Side-chain changes in a nanobody against a bacterial helix-turn-helix protein

The starting design was a 122-residue nanobody (VHH) modelled against a bacterial helix-turn-helix protein. All structures and binding effects described here were computed, and none was measured.

Target sequence: MTSIKELTNFDMAEQLRTDEDIAAYLSIVLEDGDTDELIHALGHIAKARGMTQIAKDSGLGRESLYKALRSGSRPQFDTIVKVLKSLNFDLKAVIHTQK

Starting design: QVQLQESGGGLVQAGGSLRLSCAASGNTSGIYITGWYRQAPGKEREFVASIFSNGYLRYADSVKGRFTISRDNAKNTVYLQMNSLKPEDTAVYYCAVLKWEGGPNPRYYDYWGQGTQVTVSS

Co-folded model of the target and the binder:
Amino acid sequence: MTSIKELTNFDMAEQLRTDEDIAAYLSIVLEDGDTDELIHALGHIAKARGMTQIAKDSGLGRESLYKALRSGSRPQFDTIVKVLKSLNFDLKAVIHTQK
Amino acid sequence: QVQLQESGGGLVQAGGSLRLSCAASGNTSGIYITGWYRQAPGKEREFVASIFSNGYLRYADSVKGRFTISRDNAKNTVYLQMNSLKPEDTAVYYCAVLKWEGGPNPRYYDYWGQGTQVTVSS
């Protein structure tokens, strides 16, 4: 399979080495909220961590994972949750207090 | 499109300091990560330091405690303060950014400056 070397320039594995690096990056992308942007970011993260390992940990087939993280895709929310869990991230609901 | 211009390189004696600047111009929206890389003759380009748009900082082990990355958002400029310079720090230093660009072809782009020479004499 394609190694992490395809990500060696700027968006490469060096910038997303630790869980803290990924959390910082993903937090920026989630704050801006665009689905296309989120899918691209998850694609970068999955390539940095290894697509085969993410597929194994999420319970998705490799082809399903590639399809879900392809530019322009609209994966189901369940798929996004599985990918995030495989990256050691949890989702939490926060009460919006605007009245 | 974004253009990056590095400045502040030069010749300095070991133990000295230099401050590099990376000025960004053009459409700077969507820049998520700005980083410094360096390349010495005969070696591969290596990561030095980066700053994320939310303020998260990263440093290569070889420069921790000696180099500091910072940003002035009003000037669209990222700085690399290099203290306690060693001959091993001699290299061309490159600024680079990771930028999200929306529109008809939404994707990430990486943009690179031309580099600035840093030479540390013993």

Residues are numbered sequentially along each chain, without an antibody numbering scheme. The binder used its three variable loops (CDR1, CDR2 and CDR3) and part of its framework. Binder I33, Y37, A96, L98, D110 and W112 surrounded F10 in a target loop, while binder Y37, S50 and R58 hydrogen-bonded to target Q15. CDR2 lay along the target helix bearing D21, A24, Y25 and I28, and CDR3 reached target D36, E37, H40 and H44. Each round changed the best design so far, and only predicted improvements were carried forward.

Round 1 tried D110G in CDR3, where the aspartate rested against target F10. The predicted binding call was essentially no change, so D110 stayed. Glycine only grazed target K5, E6 and F10, and binder Y108 gained a hydrogen bond to the backbone of target E37. The aspartate's packing seemed dispensable, or was offset by the new bond.

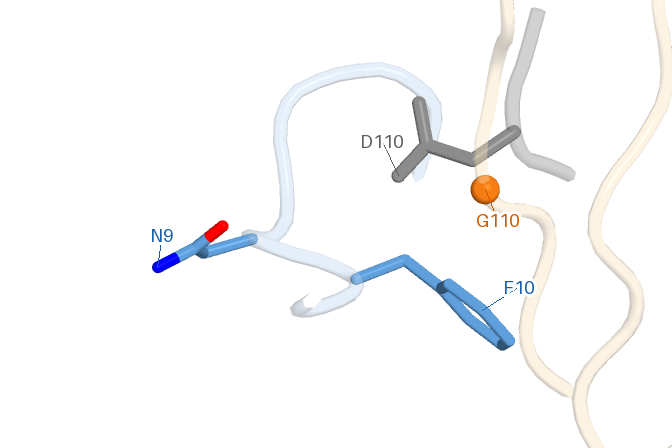
D110G beside target N9 and F10, with the old side chain in gray, the new residue in orange and target residues in blue. Only one of the repeated predictions is pictured each time, with dashes for its possible hydrogen bonds; the text counts only contacts that most of the models share.

Round 2 tried S50I in CDR2, replacing a serine that hydrogen-bonded to target Q15. The mutant was classified as affinity-reducing in the prediction and was dropped. Isoleucine, whose side chain cannot form that bond, hardly met Q15. Binder I33 and R58 also lost their packing on Q15, and R58 its hydrogen bond there, suggesting that the branched side chain disturbed its neighbours.

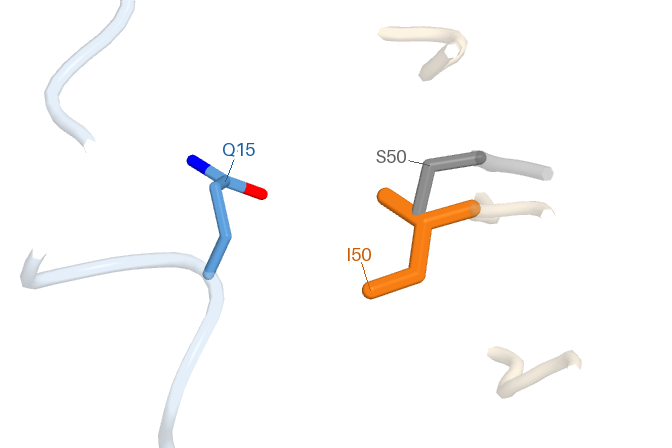
S50I shown with target Q15.

Round 3 tried G35V in CDR1, where glycine only brushed target F10. The change yielded a binder predicted to be tighter, and it was carried forward. Valine packed against target F10 and Q15, and binder I33 reached target M12, although binder Y37 lost its hydrogen bond to Q15. A compact nonpolar side chain probably filled empty space beside the aromatic ring.

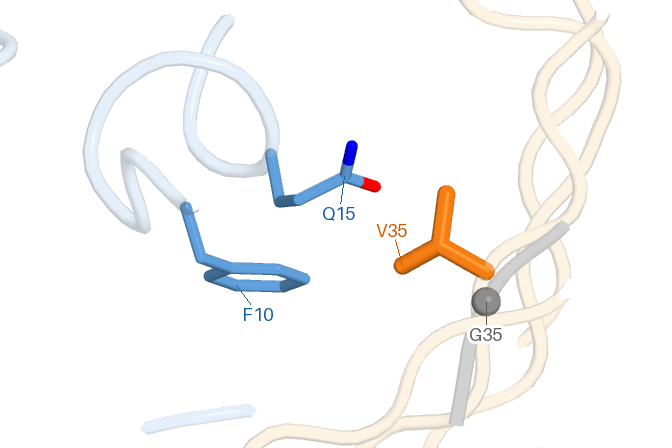
G35V shown with target F10 and Q15.

Round 4 tried R58H in CDR2. The arginine packed against target Q15 and D21, hydrogen-bonded to Q15 and formed a salt bridge with D21, while lying near the like charge of target R17. The variant was predicted to associate far less readily than the best design so far. Histidine made only glancing contact with Q15 and D21, and binder Y56 lost its bond to the D21 backbone. The shorter, mostly neutral ring apparently could not replace the arginine's interactions.

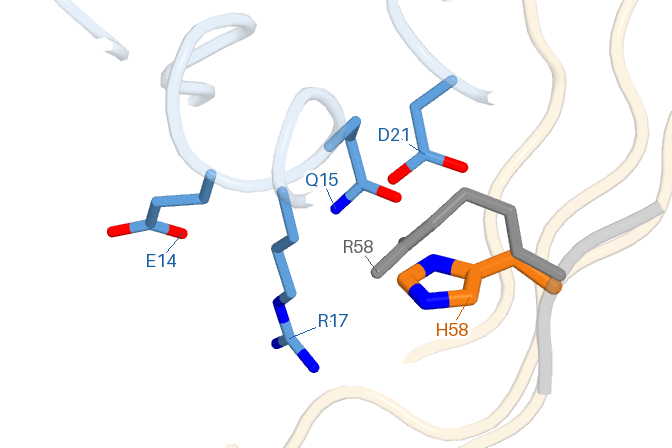
R58H shown with target E14, Q15, R17 and D21.

Round 5 tried S50N, exchanging the serine bonded to target Q15 for a larger polar residue. The model indicated impaired binding. Asparagine kept a hydrogen bond to Q15 and binder Y37 regained its own, but binder R58 lost its bond and packing there. As with isoleucine, extra bulk may have upset the arrangement around Q15, even with suitable polarity.

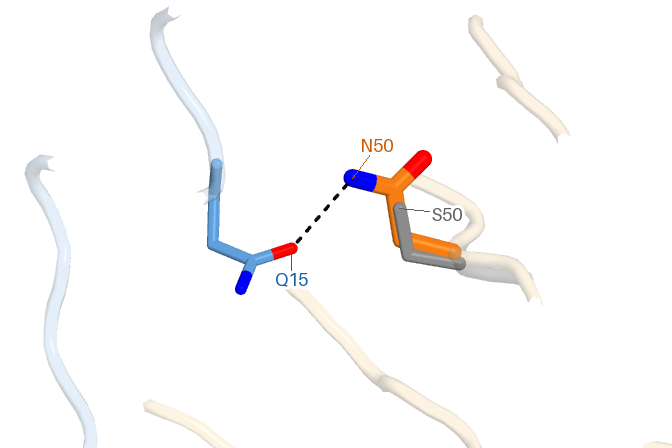
S50N shown with target Q15.

Round 6 tried D110N, removing the charge from the aspartate that lay against target F10. The computed call was no appreciable change in binding. Asparagine packed against target N9 and F10 and hydrogen-bonded to the F10 backbone. Other binder residues gained contacts with target L7, T8 and M12, while binder Y32 lost packing on target E37. The broader contact brought no evident advantage.

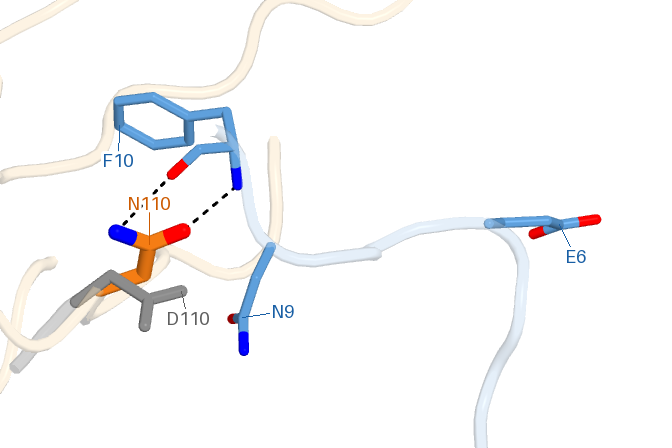
D110N shown with target E6, N9 and F10.

Round 7 tried R58N, shortening the arginine that spanned target Q15 and D21. The prediction classed this mutant as affinity-neutral. Asparagine hydrogen-bonded to D21, and Q15 gained a bond from binder Y37 while losing that from binder S50. These substitute bonds may explain why asparagine fared better than histidine, and the salt bridge itself appeared replaceable.

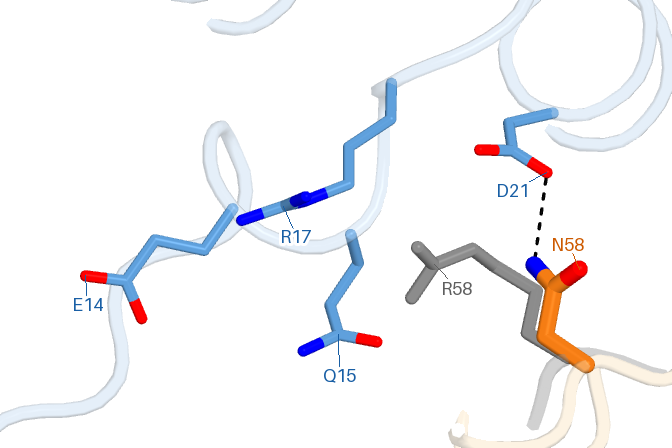
R58N shown with target E14, Q15, R17 and D21.

Round 8 tried F52H in CDR2, where phenylalanine covered target M12, A24, Y25 and I28. This yielded a binder predicted to be looser. Histidine retained packing only with A24 and I28, and binder I33, N54 and R58 lost contacts with target M12, A24 and D21, respectively. A smaller, polar ring probably suited this hydrophobic patch less well, and a new bond from binder W100 to target D34 did not compensate.

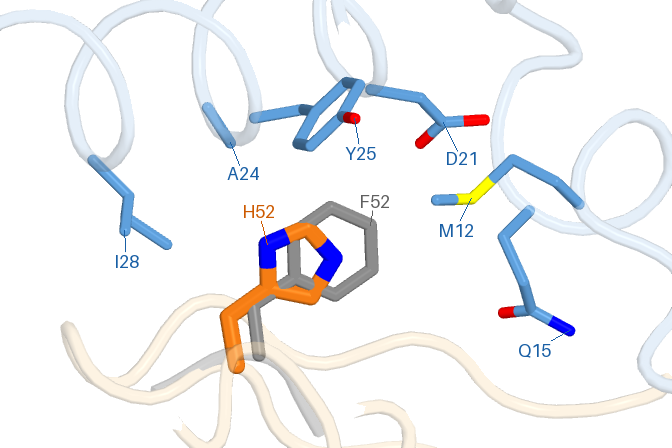
F52H shown with target M12, A24, Y25 and I28 among the nearby residues.

Round 9 tried R107S in CDR3, at an arginine with no lasting target contact. The variant was expected to associate about as readily as the best design so far. Serine merely skimmed target H40, while binder W100 gained a bond to target E37 and binder D110 packed against target N9. Position 107 seemed peripheral with either side chain.

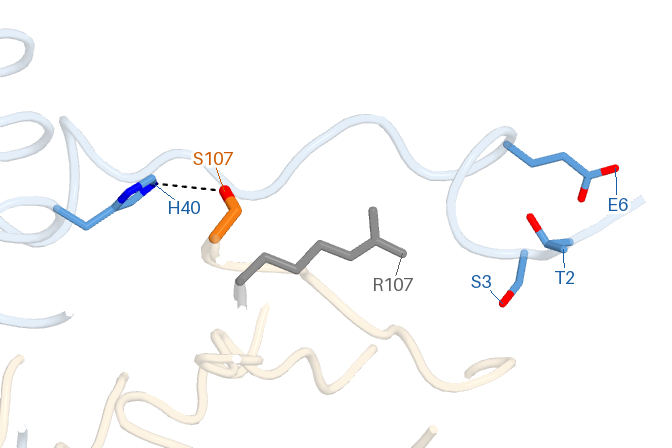
R107S shown with target T2, S3, E6 and H40.

Round 10 tried S50Y, putting an aromatic ring in place of the serine bonded to target Q15. The model returned severely impaired binding. Tyrosine packed against Q15 and hydrogen-bonded to target D21, and further contacts appeared elsewhere, but binder I33 and R58 lost their hold on Q15. Every larger residue tried here had separated R58 from Q15, and the largest fared worst, which pointed to crowding.

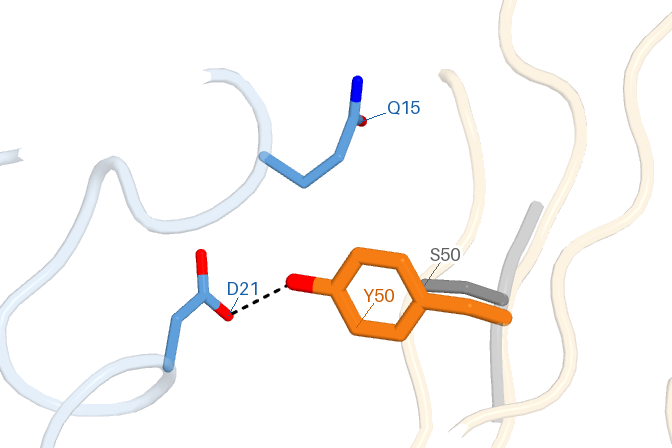
S50Y shown with target Q15 and D21.

Round 11 tried R58I, placing a nonpolar side chain where arginine bonded to target Q15 and D21. The predicted call was a loss of binding. Isoleucine scarcely reached either residue, and nothing was gained elsewhere. Like histidine, it seemed to give up the arginine's interactions without supplying a substitute.

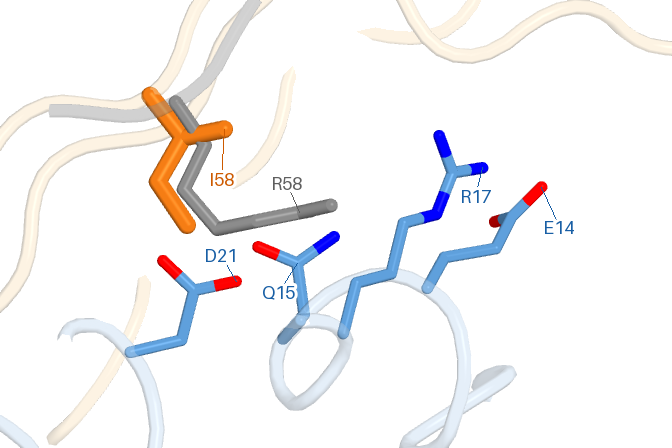
R58I shown with target E14, Q15, R17 and D21.

Round 12 tried R58Y at the same arginine, which held target Q15 and D21 close to target R17. The computed classification was affinity-neutral, so arginine stayed. Tyrosine packed against R17, and binder Y37 again replaced binder S50 as a bonding partner of Q15. Trading a nearby like charge for ring packing may have balanced the lost bonds. Both tolerated replacements at this position had a steady target contact of their own.

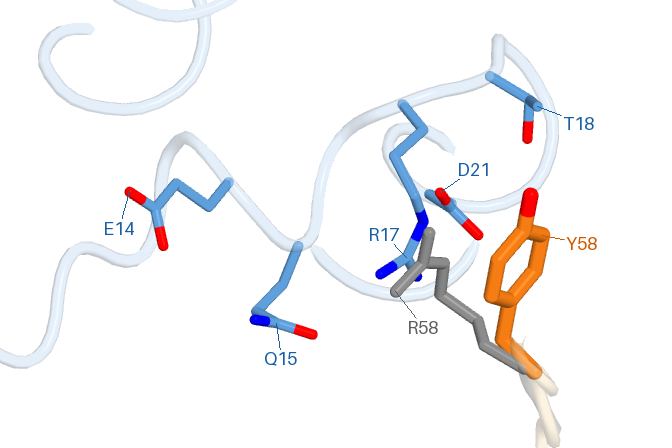
R58Y shown with target E14, Q15, R17, T18 and D21.

Round 13 tried Y109Q in CDR3, where tyrosine had no consistent partner on the target. The change yielded a binder predicted to be roughly equivalent to the best design so far. Glutamine found no partner either, and binder I33 lost its packing on target M12. The side chain at 109 probably contributed little to the interface.

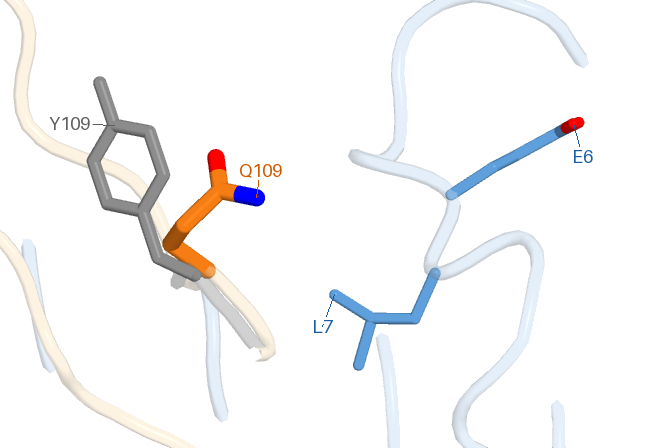
Y109Q shown with target E6 and L7.

Round 14 tried T28I in CDR1, at a threonine lying clear of the target. The variant was modelled as associating about as readily as the best design so far. The new isoleucine also stayed out of reach, which likely explained the result. Binder I33 again slipped off target M12 without apparent cost.

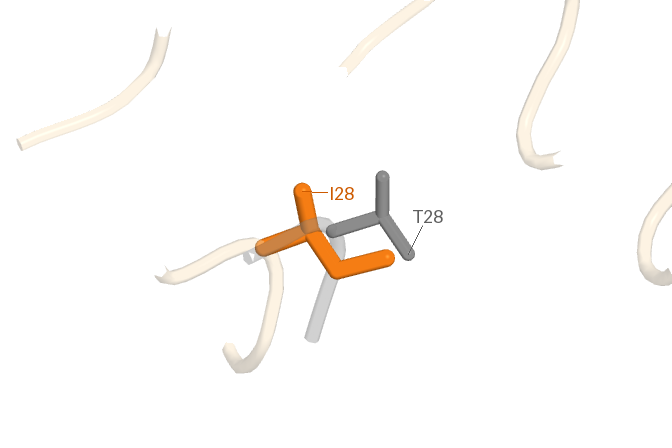
T28I on the binder, with no target residue near enough to be drawn.

Round 15 tried Y108N in CDR3. The tyrosine hydrogen-bonded to target Y25 and lay against target H40 and H44. The model indicated improved binding, and Y108N was kept alongside G35V. Asparagine gave up those contacts for a hydrogen bond to H44, and binder Y32 lost packing on target E37. A small amide may have fitted beside the histidines better than a bulky ring, though the contacts alone did not explain the gain.

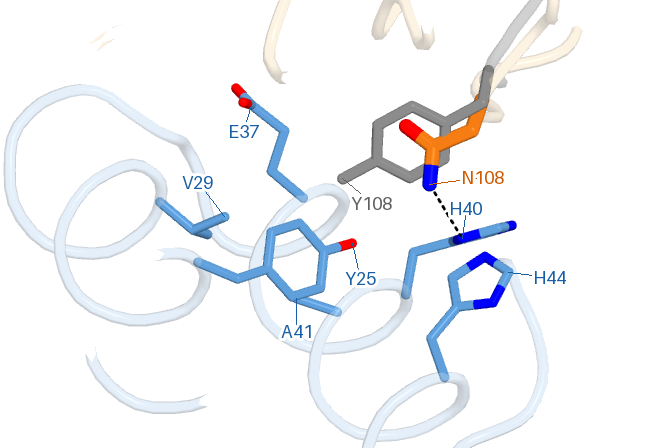
Y108N shown with target Y25, E37, H40 and H44 among the nearby residues.

Round 16 tried Y32R in CDR1, where tyrosine packed against target Y25, I28 and V29 and hydrogen-bonded to target E37. The predicted binding call was a gain, and Y32R joined G35V+Y108N. Arginine surrendered the packing and formed a salt bridge with E37. Charge pairing probably suited this acidic stretch of the target, which also carries D32, D34 and D36.

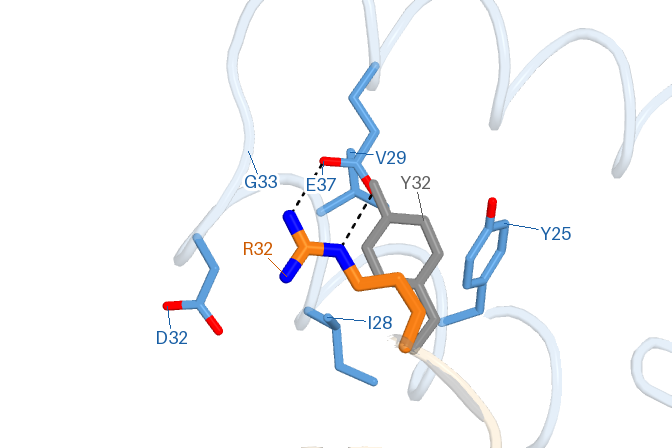
Y32R shown with target Y25, I28, V29, D32, G33 and E37.

Round 17 tried I33N in CDR1, where isoleucine nestled among target F10, M12 and Q15. The mutant was predicted to be affinity-reducing. Asparagine held only M12, and binder R58 lost a salt bridge it had by then formed with target E14. New packing by binder R32, F47 and A96 did not make up the difference. A polar amide was probably a poor match for the nonpolar target F10 and M12.

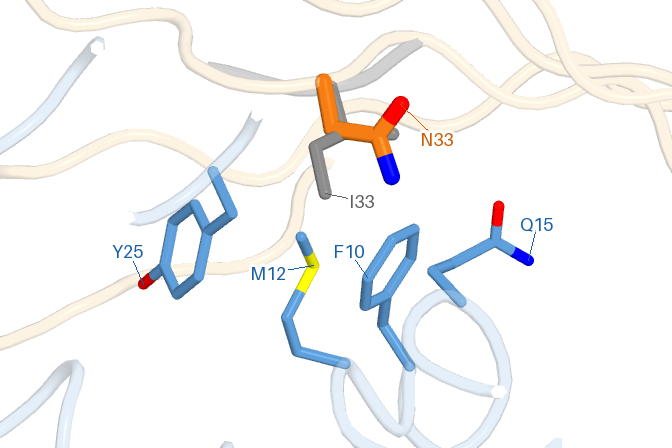
I33N shown with target F10, M12, Q15 and Y25.

Round 18 tried I33M at the same isoleucine between target F10, M12 and Q15. The resulting binder was computed to be on a par with the best design so far, and I33 stayed. Methionine kept those contacts and added target Y25. The bridge from binder R58 to target E14 was lost here too, so retained nonpolar packing was the likelier reason it fared better than asparagine.

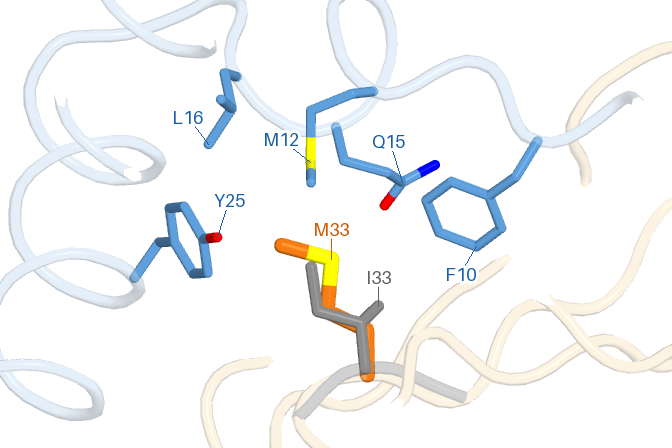
I33M shown with target F10, M12, Q15, L16 and Y25.

Round 19 tried D110R, at an aspartate that now both packed against target F10 and bonded to its backbone. The variant was predicted to associate less readily than the best design so far. Arginine only grazed target D11. Binder R58 lost its bridge to target E14 and binder P106 its packing on target D36, although binder Y37 and F52 gained contacts. Since glycine and asparagine had been tolerated in earlier designs, arginine's bulk or positive charge was a likelier cause than the missing aspartate.

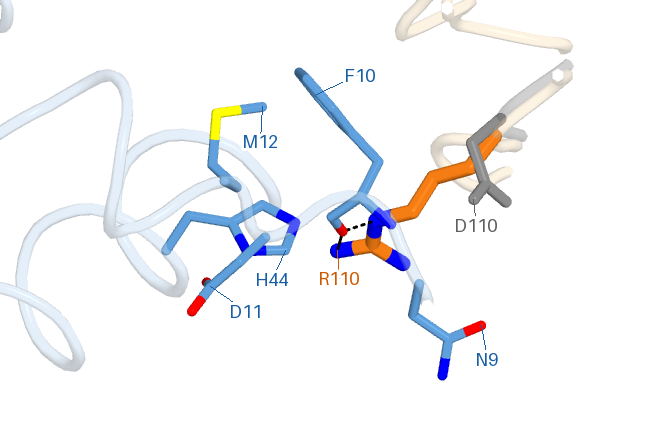
D110R shown with target N9, F10, D11, M12 and H44.

The best design overall was G35V+Y108N+Y32R. It was predicted to bind far better than the starting design, and its interface was modelled with confidence.

Final design: QVQLQESGGGLVQAGGSLRLSCAASGNTSGIRITVWYRQAPGKEREFVASIFSNGYLRYADSVKGRFTISRDNAKNTVYLQMNSLKPEDTAVYYCAVLKWEGGPNPRNYDYWGQGTQVTVSS

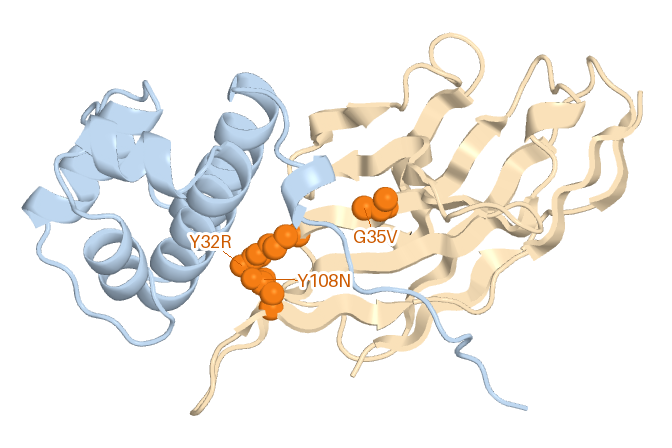
The whole final complex, with the target in pale blue, the binder in pale orange and the side chains changed by G35V+Y108N+Y32R as orange spheres.

Taken together, the predictions favored nonpolar cover for the target's hydrophobic patches. Around target F10 and M12, that meant valine over glycine at binder position 35 and isoleucine or methionine at 33, with binder L98 alongside. Over target A24, Y25 and I28, it meant phenylalanine at binder position 52. Toward target E37 and H44, the preference was for specific polar partners, with arginine at binder position 32 and asparagine at 108 each preferred to tyrosine.

Around target Q15 and D21, the predictions favored a small serine at binder position 50 and a residue at 58 that engaged the target, whether arginine, asparagine or tyrosine. Binder Y56 and W100 also lined the interface, but were never varied. The changes tried at binder positions 28, 107 and 109 made little predicted difference. The choices to avoid, according to the predictions, were added bulk at 50, polar replacements at 33 or 52, histidine or isoleucine at 58, and arginine at 110.